Target, a bacterial tautomerase: MPIVTLTVLQGRSIDFKNAVFNATHQALVKSGVHQNDTFHRVIELSEDDFRFHPTFPDVKTQRTKEFVLIEILLGTGRSVKVKKEILSNTIRSLSQQGFDSENIMVVFQDIPWENWSPAGGRMPHG

Starting binder, a nanobody numbered sequentially along its chain: QVQLQESGGGLVQAGGSLRLSCAASAAISSLKYMGWYRQAPGKERAAAAAAVNGRLIYAADSVKGRFTISRDNAKNTVYLQMNSLKPEDTAVYYCAAKRPSASITLYWGQGTQVTVSS

Modelled complex:
């Protein structure tokens, strides 16, 4: 039950957004997420409302207007190894499509399973 | 609009080396992403290696450690150095480039044939 949120500057094309959604989703599916488990959103912000440093920390190129913050809410229980595989597969896919991986920031957010209600006020793990 | 032209392809024996060139119509300092793609007979075009600002950011597992990308800004040219070539490296090689932009559109060259004989 991952929730995927992209934060980007306004003006990114639908193809840009879809490339990032699809790369992230396919990496999650490869890790065991169901193909229909699609809860994805994009937050578009103006330059006045979205600040990111061009080189901090240790950026090898320079962040540009193509910067993407990817936040992935996950149910608890995935190891660091599995998270590294999701990350690696996402980055590999985007690099093949012309993205600079130094413009891509990814954060995994572990949420205990008892904190999820997917529908109907039900808490299947609570 | 950016125009790209590959050269340097040809026939080479297995174990040999080859350097492909990609000449650009615009200053390559403005083309942050430069990639090399290849299409083998009967297969779809796939990324072989890619760099941003001269730094290798991607290499396919099949070419890792054997292919490197370099550039000469004065000549507006990007190079693919291919070492320890194998018959499986036989393909048409394309260079591709991208400016920083809101889209994912790549500019493509026309392709150059590389044939590796056993």
């Amino acid at each position: 039950m991952p929730i995927v949120t992209l934060t980007v500057l306004q003006g990114r094309s639908i193809d840009f957004k879809n490339a990032v959604f699809n790369a992230t989703h396919q990496a999650l599916v490869k890790s065991g997420v169901h193909q229909n488990d699609t809860f994805h959103r994009v937050i578009e912000l103006s330059e006045d409302d979205f600040r990111f440093h061009p080189t901090f920390p240790d950026v090898k190129t320079q962040r540009t207007k193509e910067f993407v913050l990817i936040e992935i809410l996950l149910g608890t229980g995935r190891s660091v190894k599995v998270k590294k595989e999701i990350l690696s597969n996402t980055i590999r896919s985007l690099s093949q499509q012309g993205f600079d991986s130094e413009n891509i920031m990814v954060v995994f957010q572990d949420i205990p399973w008892e904190n999820w209600s997917p529908a109907g006020g039900r808490m299947p793990h609570g | 609009q950016v125009q790209l032209q590959e050269s340097g392809g040809g026939l080479v024996q297995a174990g040999g080396s080859l350097r492909l060139s990609c000449a650009a119509s615009a200053a390559i300092s403005s083309l942050k992403y430069m990639g090399w793609y290849r299409q083998a007979p009967g297969k779809e075009r796939a990324a072989a290696a890619a760099a941003v600002n001269g730094r290798l950011i991607y290499a396919a597992d099949s070419v890792k450690g054997r292919f490197t990308i370099s550039r000469d800004n004065a000549k507006n040219t990007v190079y693919l150095q291919m070492n320890s070539l194998k018959p499986e490296d036989t393909a048409v090689y394309y260079c591709a480039a991208k400016r920083p932009s809101a889209s994912i559109t790549l500019y493509w060259g026309q392709g150059t044939q590389v044939t590796v004989s056993s």

The site spans the target's helical residues D15, F16, R92, S95–Q97 and S101, and its loop residues G11–S13, K60, T61, E66 and G98–D100. All structures and outcomes here are computed, not measured. Each mutant is compared with the parent sequence, the best design up to that point, and every edit is in the binder.

## Mutant 1: Y58I

Versus the parent sequence, Y58I is predicted to bind far worse. In CDR2, Y58 lies against target R92 and Q96 and hydrogen-bonds to Q96. Isoleucine has neither the ring nor the hydroxyl, which may be why the mutant cannot be placed reliably on the target.

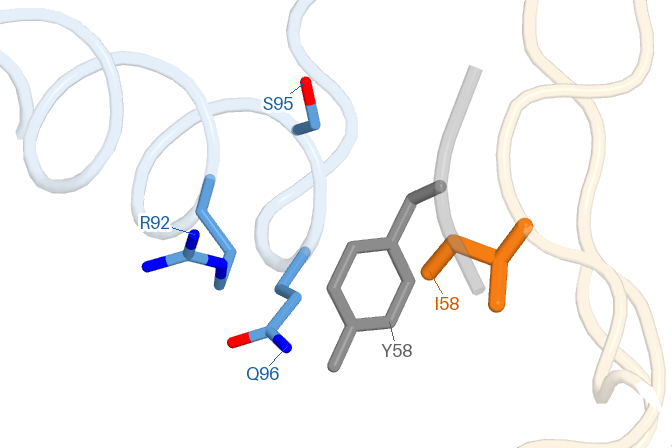
Y58I near target R92, S95 and Q96, with the old side chain gray, the new one orange and target residues blue. In every panel, a dashed line is a polar contact in that particular model; the discussion ignores those that don't recur across predictions.

## Mutant 2: I57F

For I57F, predicted affinity falls sharply. I57, also in CDR2, only grazes target S95 and F99. No dependable binding arrangement emerges with phenylalanine, whose rigid ring may be too bulky here.

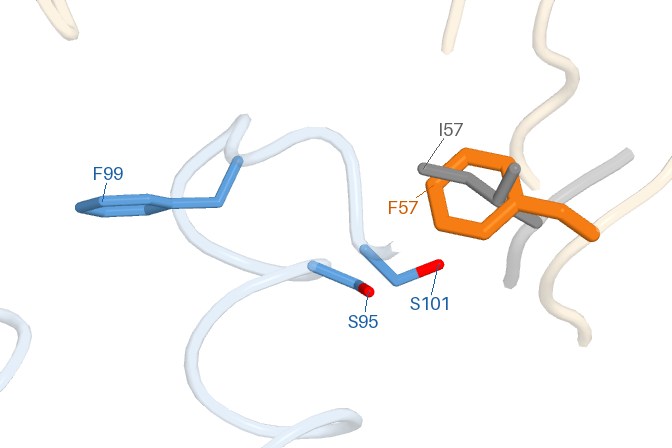
I57F beside target S95, F99 and S101.

## Mutant 3: I57P+P100D

I57P+P100D is modelled as a much worse binder, with no trustworthy pose. Proline removes a backbone NH from CDR2. In CDR3, aspartate replaces a proline that brushes target E66, potentially loosening the loop and bringing like charges together. Either edit could be responsible.

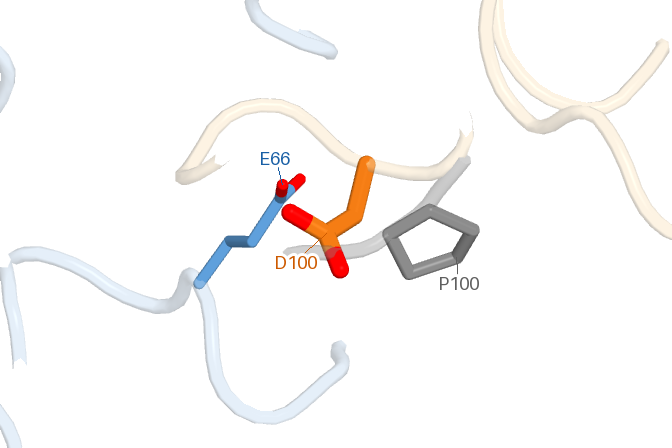
P100D near target E66, laid onto the parent's pose.

## Mutant 4: Y33K

Compared with the parent sequence, Y33K is expected to bind far more weakly. Y33 in CDR1 hydrogen-bonds to the backbone of target S95 and rests on G98. A flexible, charged lysine probably cannot replace a flat ring against this exposed backbone, and the complex becomes uncertain.

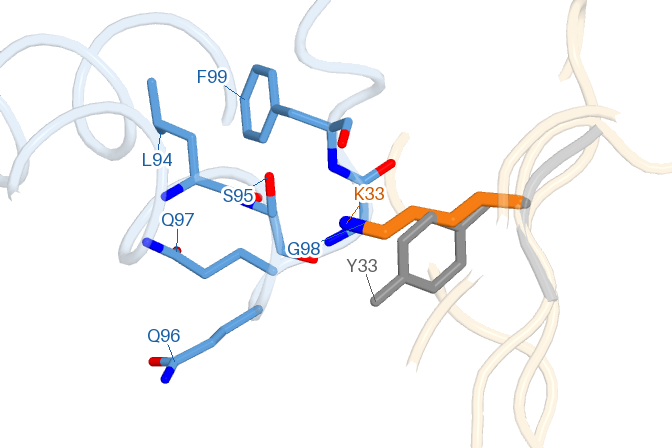
Y33K beside target L94–F99, laid onto the parent's pose.

## Mutant 5: R55Y+A102L

With R55Y+A102L, computed affinity falls. R55 in CDR2 leans on target K60 and hydrogen-bonds to its backbone, while A102 in CDR3 touches target R12 and forms backbone hydrogen bonds with S13. The edits remove a positive charge and add greasy bulk near polar residues, but without a reliable pose their effects cannot be separated.

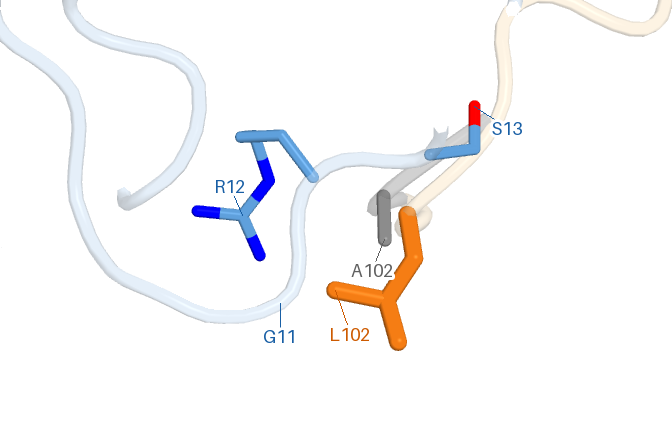
A102L next to target G11, R12 and S13.

## Mutant 6: R55T+I57Y

R55T+I57Y gives a much poorer predicted binder, with no convincing placement. Threonine is probably too short to reach target K60 as arginine does. Tyrosine again puts a ring beside target S95 and F99, so the crowding suspected for I57F may also apply.

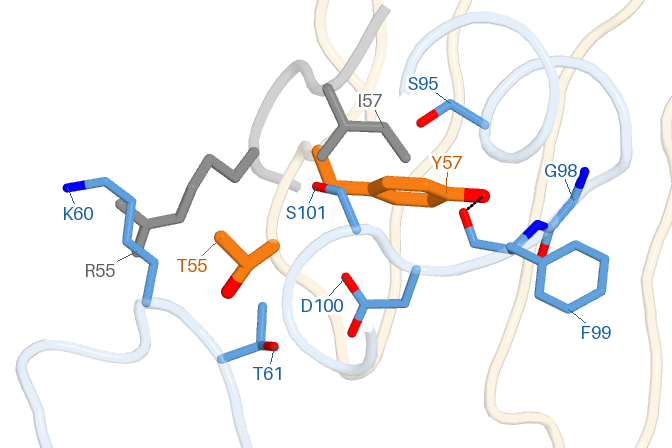
R55T+I57Y near target K60, T61, S95 and G98–S101.

## Mutant 7: N53Q+A102K

Against the parent sequence, N53Q+A102K is predicted to bind better. K102 keeps alanine's backbone bonds to target S13 and extends its packing from R12 to G11. In CDR2, N53 has no consistent contact, and Q53 just reaches target T61 and Q62. Binder Y58 loses its hydrogen bond to Q96. The wider packing by lysine is a plausible source of the gain, though it is not tested alone. Both edits are carried forward.

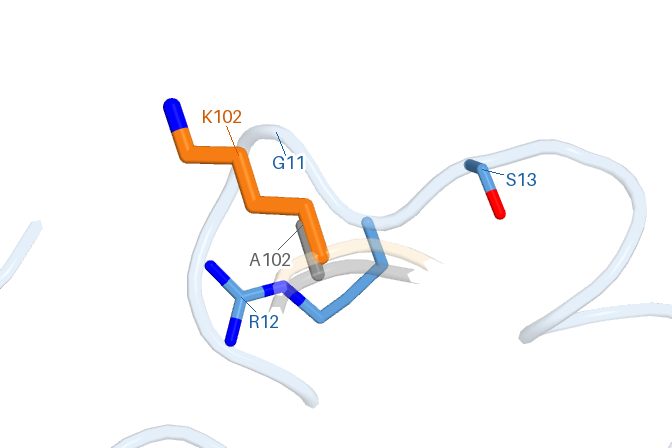
A102K next to target G11, R12 and S13.

## Mutant 8: R99E+L106R

For R99E+L106R, modelled affinity drops steeply, and the pose is unresolved. Both CDR3 residues are peripheral, with R99 skimming target E66 and L106 skimming target G98. Glutamate could repel E66, or the new charges could disturb the loop's shape. Such light contacts do not explain a loss this large.

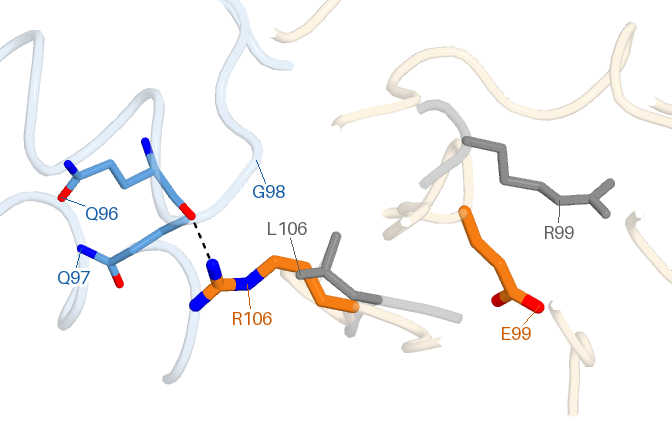
R99E+L106R near target Q96, Q97 and G98.

## Mutant 9: I57E

I57E yields a better binder in the prediction. Where isoleucine hardly meets the target, glutamate hydrogen-bonds to S95 and S101, including the S101 backbone, and packs against both serines and D100. A slender side chain with an accepting tip appears to suit these donors. The gain comes despite like charges lying close, binder E57 by target D100 and binder K64 by target R92. I57E joins the parent sequence.

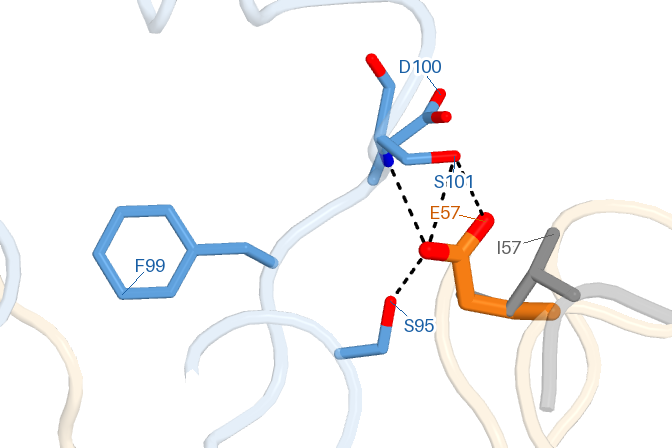
I57E among target S95, F99, D100 and S101.

## Mutant 10: R55S

Relative to the parent sequence, R55S is expected to bind far worse. In this parent, R55 lies along target K60 and T61 and forms a salt bridge with D100. Serine offers neither the reach nor the charge, a likely reason that no clear pose remains.

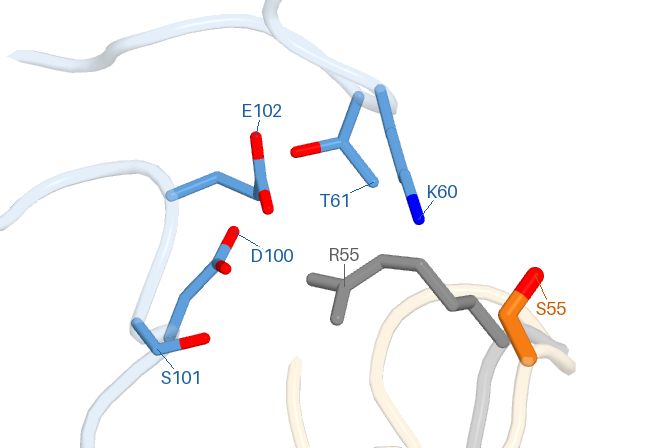
R55S near target K60, T61 and D100, laid onto the parent's pose.

## Mutant 11: V52N+P100K

With V52N+P100K, predicted affinity falls a long way. V52 in CDR2 packs against target D100, and asparagine makes that contact polar. Lysine at binder position 100 might complement target E66, but it removes a proline that may brace CDR3. The mutant has no credible pose to show which matters more.

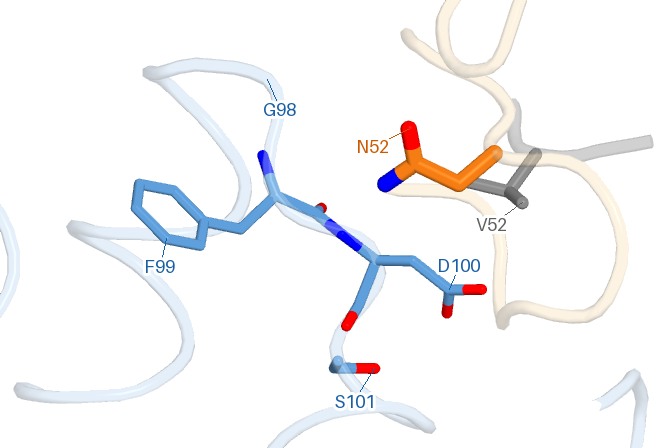
V52N beside target G98–S101, laid onto the parent's pose.

## Mutant 12: Y58N+I104V

Y58N+I104V is computed to be a far weaker binder, with an uncertain placement. Y58 here covers target S95 and Q96 and again hydrogen-bonds to Q96. I104 in CDR3 sits against target D15, F16, A19 and F99, a largely hydrophobic patch. Both edits shrink a packing side chain, and Y58I suggests that losing the tyrosine could be enough.

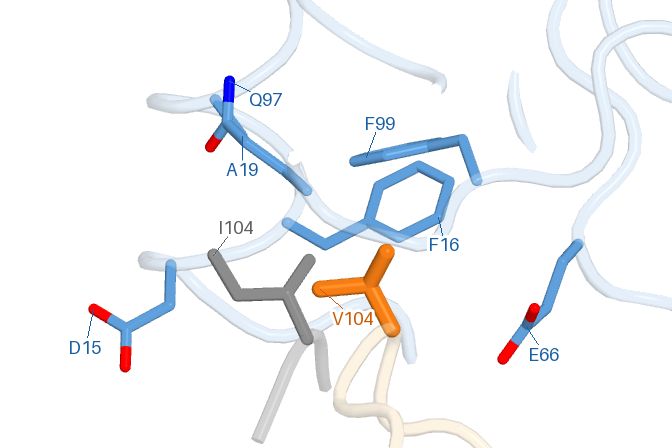
I104V facing target D15, F16, A19 and F99.

## Mutant 13: K32V+K98R

Versus the parent sequence, K32V+K98R is predicted to bind more tightly. In CDR3, R98 retains lysine's salt bridge with target E66 and hydrogen-bonds to the backbone of G98, where lysine only packs. Arginine's branched head can serve both acceptors, which may explain the gain, although K32V could contribute. That CDR1 edit trades a faint contact with target T64 for one with E66.

Elsewhere, binder I104 gains target G98 and loses A19, and the salt bridges from binder R55 to D100 and binder D61 to R92 disappear. Both edits are kept.

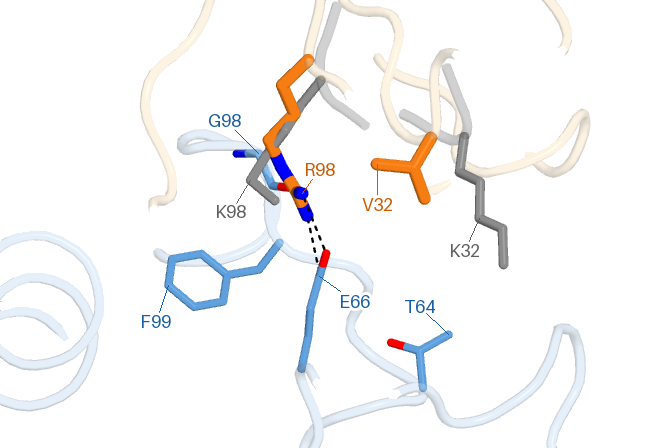
K32V+K98R near target T64, E66, G98 and F99.

## Mutant 14: I28V

For I28V, predicted affinity stays about level. Neither side chain at this CDR1 position makes steady contact with the target. Binder R55 regains its salt bridge with D100 and touches target E102, while binder K102 leaves R12, to no clear net effect. The edit is not kept.

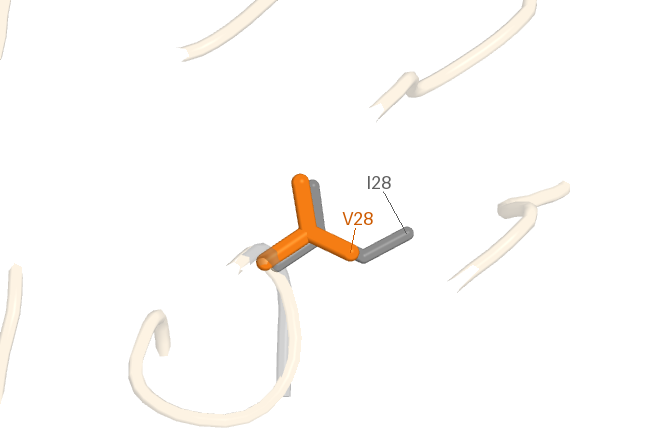
I28V, with no target residue close enough to be drawn.

## Mutant 15: R55L+S103D

R55L+S103D is modelled as a worse binder. Leucine preserves arginine's packing on target K60 and T61, though not its charge. In CDR3, S103 hydrogen-bonds to target D15, whereas D103 loses that bond and rests on S13. Repulsion between the aspartates is a reasonable explanation, but a cost from R55L cannot be excluded. The parent sequence stands.

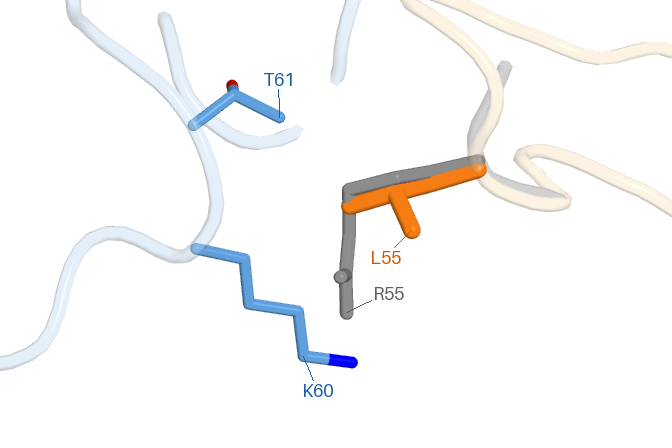
R55L against target K60 and T61.

## Mutant 16: Q53N+A59T

Compared with the parent sequence, Q53N+A59T is expected to bind about equally well. Position 53 has no steady contact with either amide, and T59 in CDR2 adds only a glancing one with target R92. Binder D61 recovers its salt bridge with R92 as Y58 loses its bond to Q96. Restoring asparagine at no evident cost hints that A102K drives the gain in mutant 7. Neither edit is carried forward.

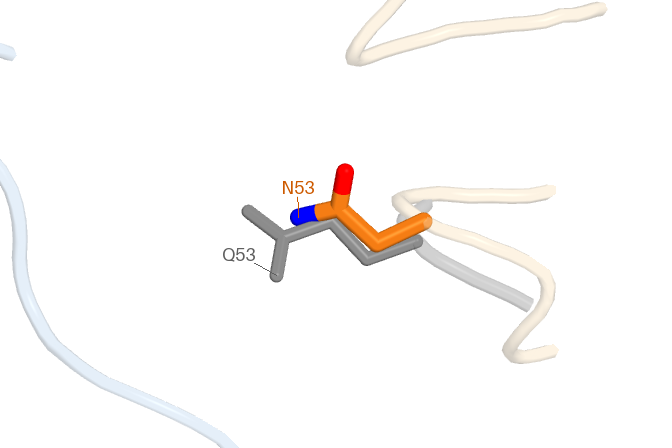
Q53N, with no target residue near enough to be shown.

## Mutant 17: R98S+S103N

With R98S+S103N, computed affinity falls heavily, leaving no reliable pose. Serine cannot supply R98's salt bridge to target E66 and is probably too short to reach the G98 backbone. Asparagine may also fit target D15 less well than S103 does, so the loss cannot be assigned to one edit.

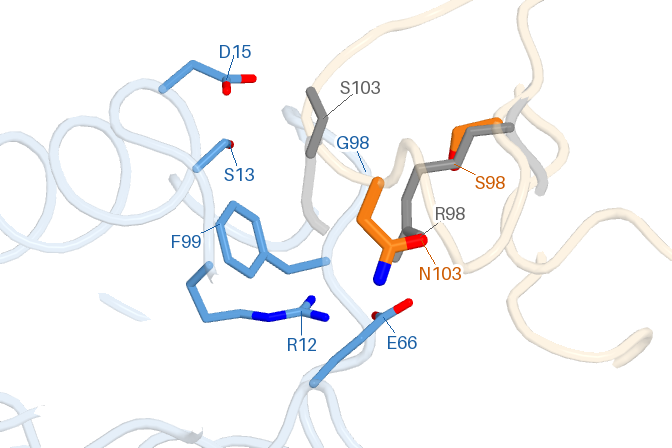
R98S+S103N near target D15, E66 and G98, laid onto the parent's pose.

## What the target wants

The best design is mutant 13, which carries K32V+N53Q+I57E+K98R+A102K. It has a confidently modelled interface and is predicted to bind far better than the start.

Final sequence: QVQLQESGGGLVQAGGSLRLSCAASAAISSLVYMGWYRQAPGKERAAAAAAVQGRLEYAADSVKGRFTISRDNAKNTVYLQMNSLKPEDTAVYYCAARRPSKSITLYWGQGTQVTVSS

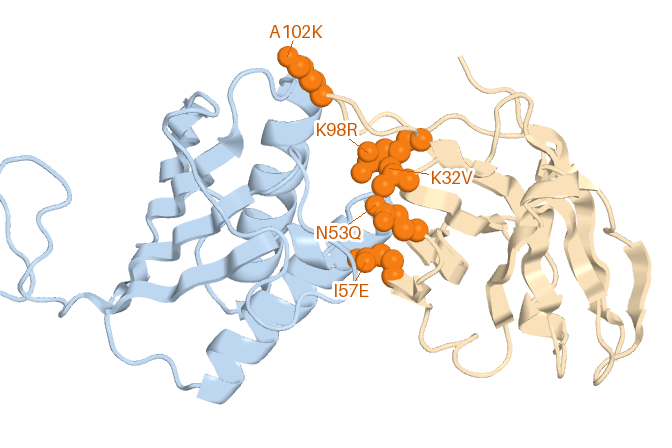
The final complex, with the target pale blue, the binder pale orange and side chains that differ from the start as orange spheres.

Around target S95–S101, the predictions favor tyrosines at binder positions 33 and 58, which combine packing with hydrogen bonds, and glutamate at 57 to engage the serines. Framework Y37 and A47 also meet target Q96, and binder V52 meets D100. Arginine remains the preferred residue at 55, along target K60 and T61, although its salt bridge comes and goes.

In CDR3, the predictions favor arginine at 98 for target E66 and G98, lysine at 102 along G11–S13, and isoleucine at 104 against F16 and F99. Binder S103 and T105 supply hydrogen bonds to target D15. These preferences are less certain, because the CDR3 edits all come in pairs and T105 is never varied.

The predictions argue against losing either tyrosine at 33 or 58, placing a ring at 57 or shortening R55. More tentatively, they disfavor acids facing target D15 or E66 and the replacement of binder P100. Like charge appears tolerable where hydrogen bonds compensate, as at E57, while conservative edits at 28 and 53 seem to matter little.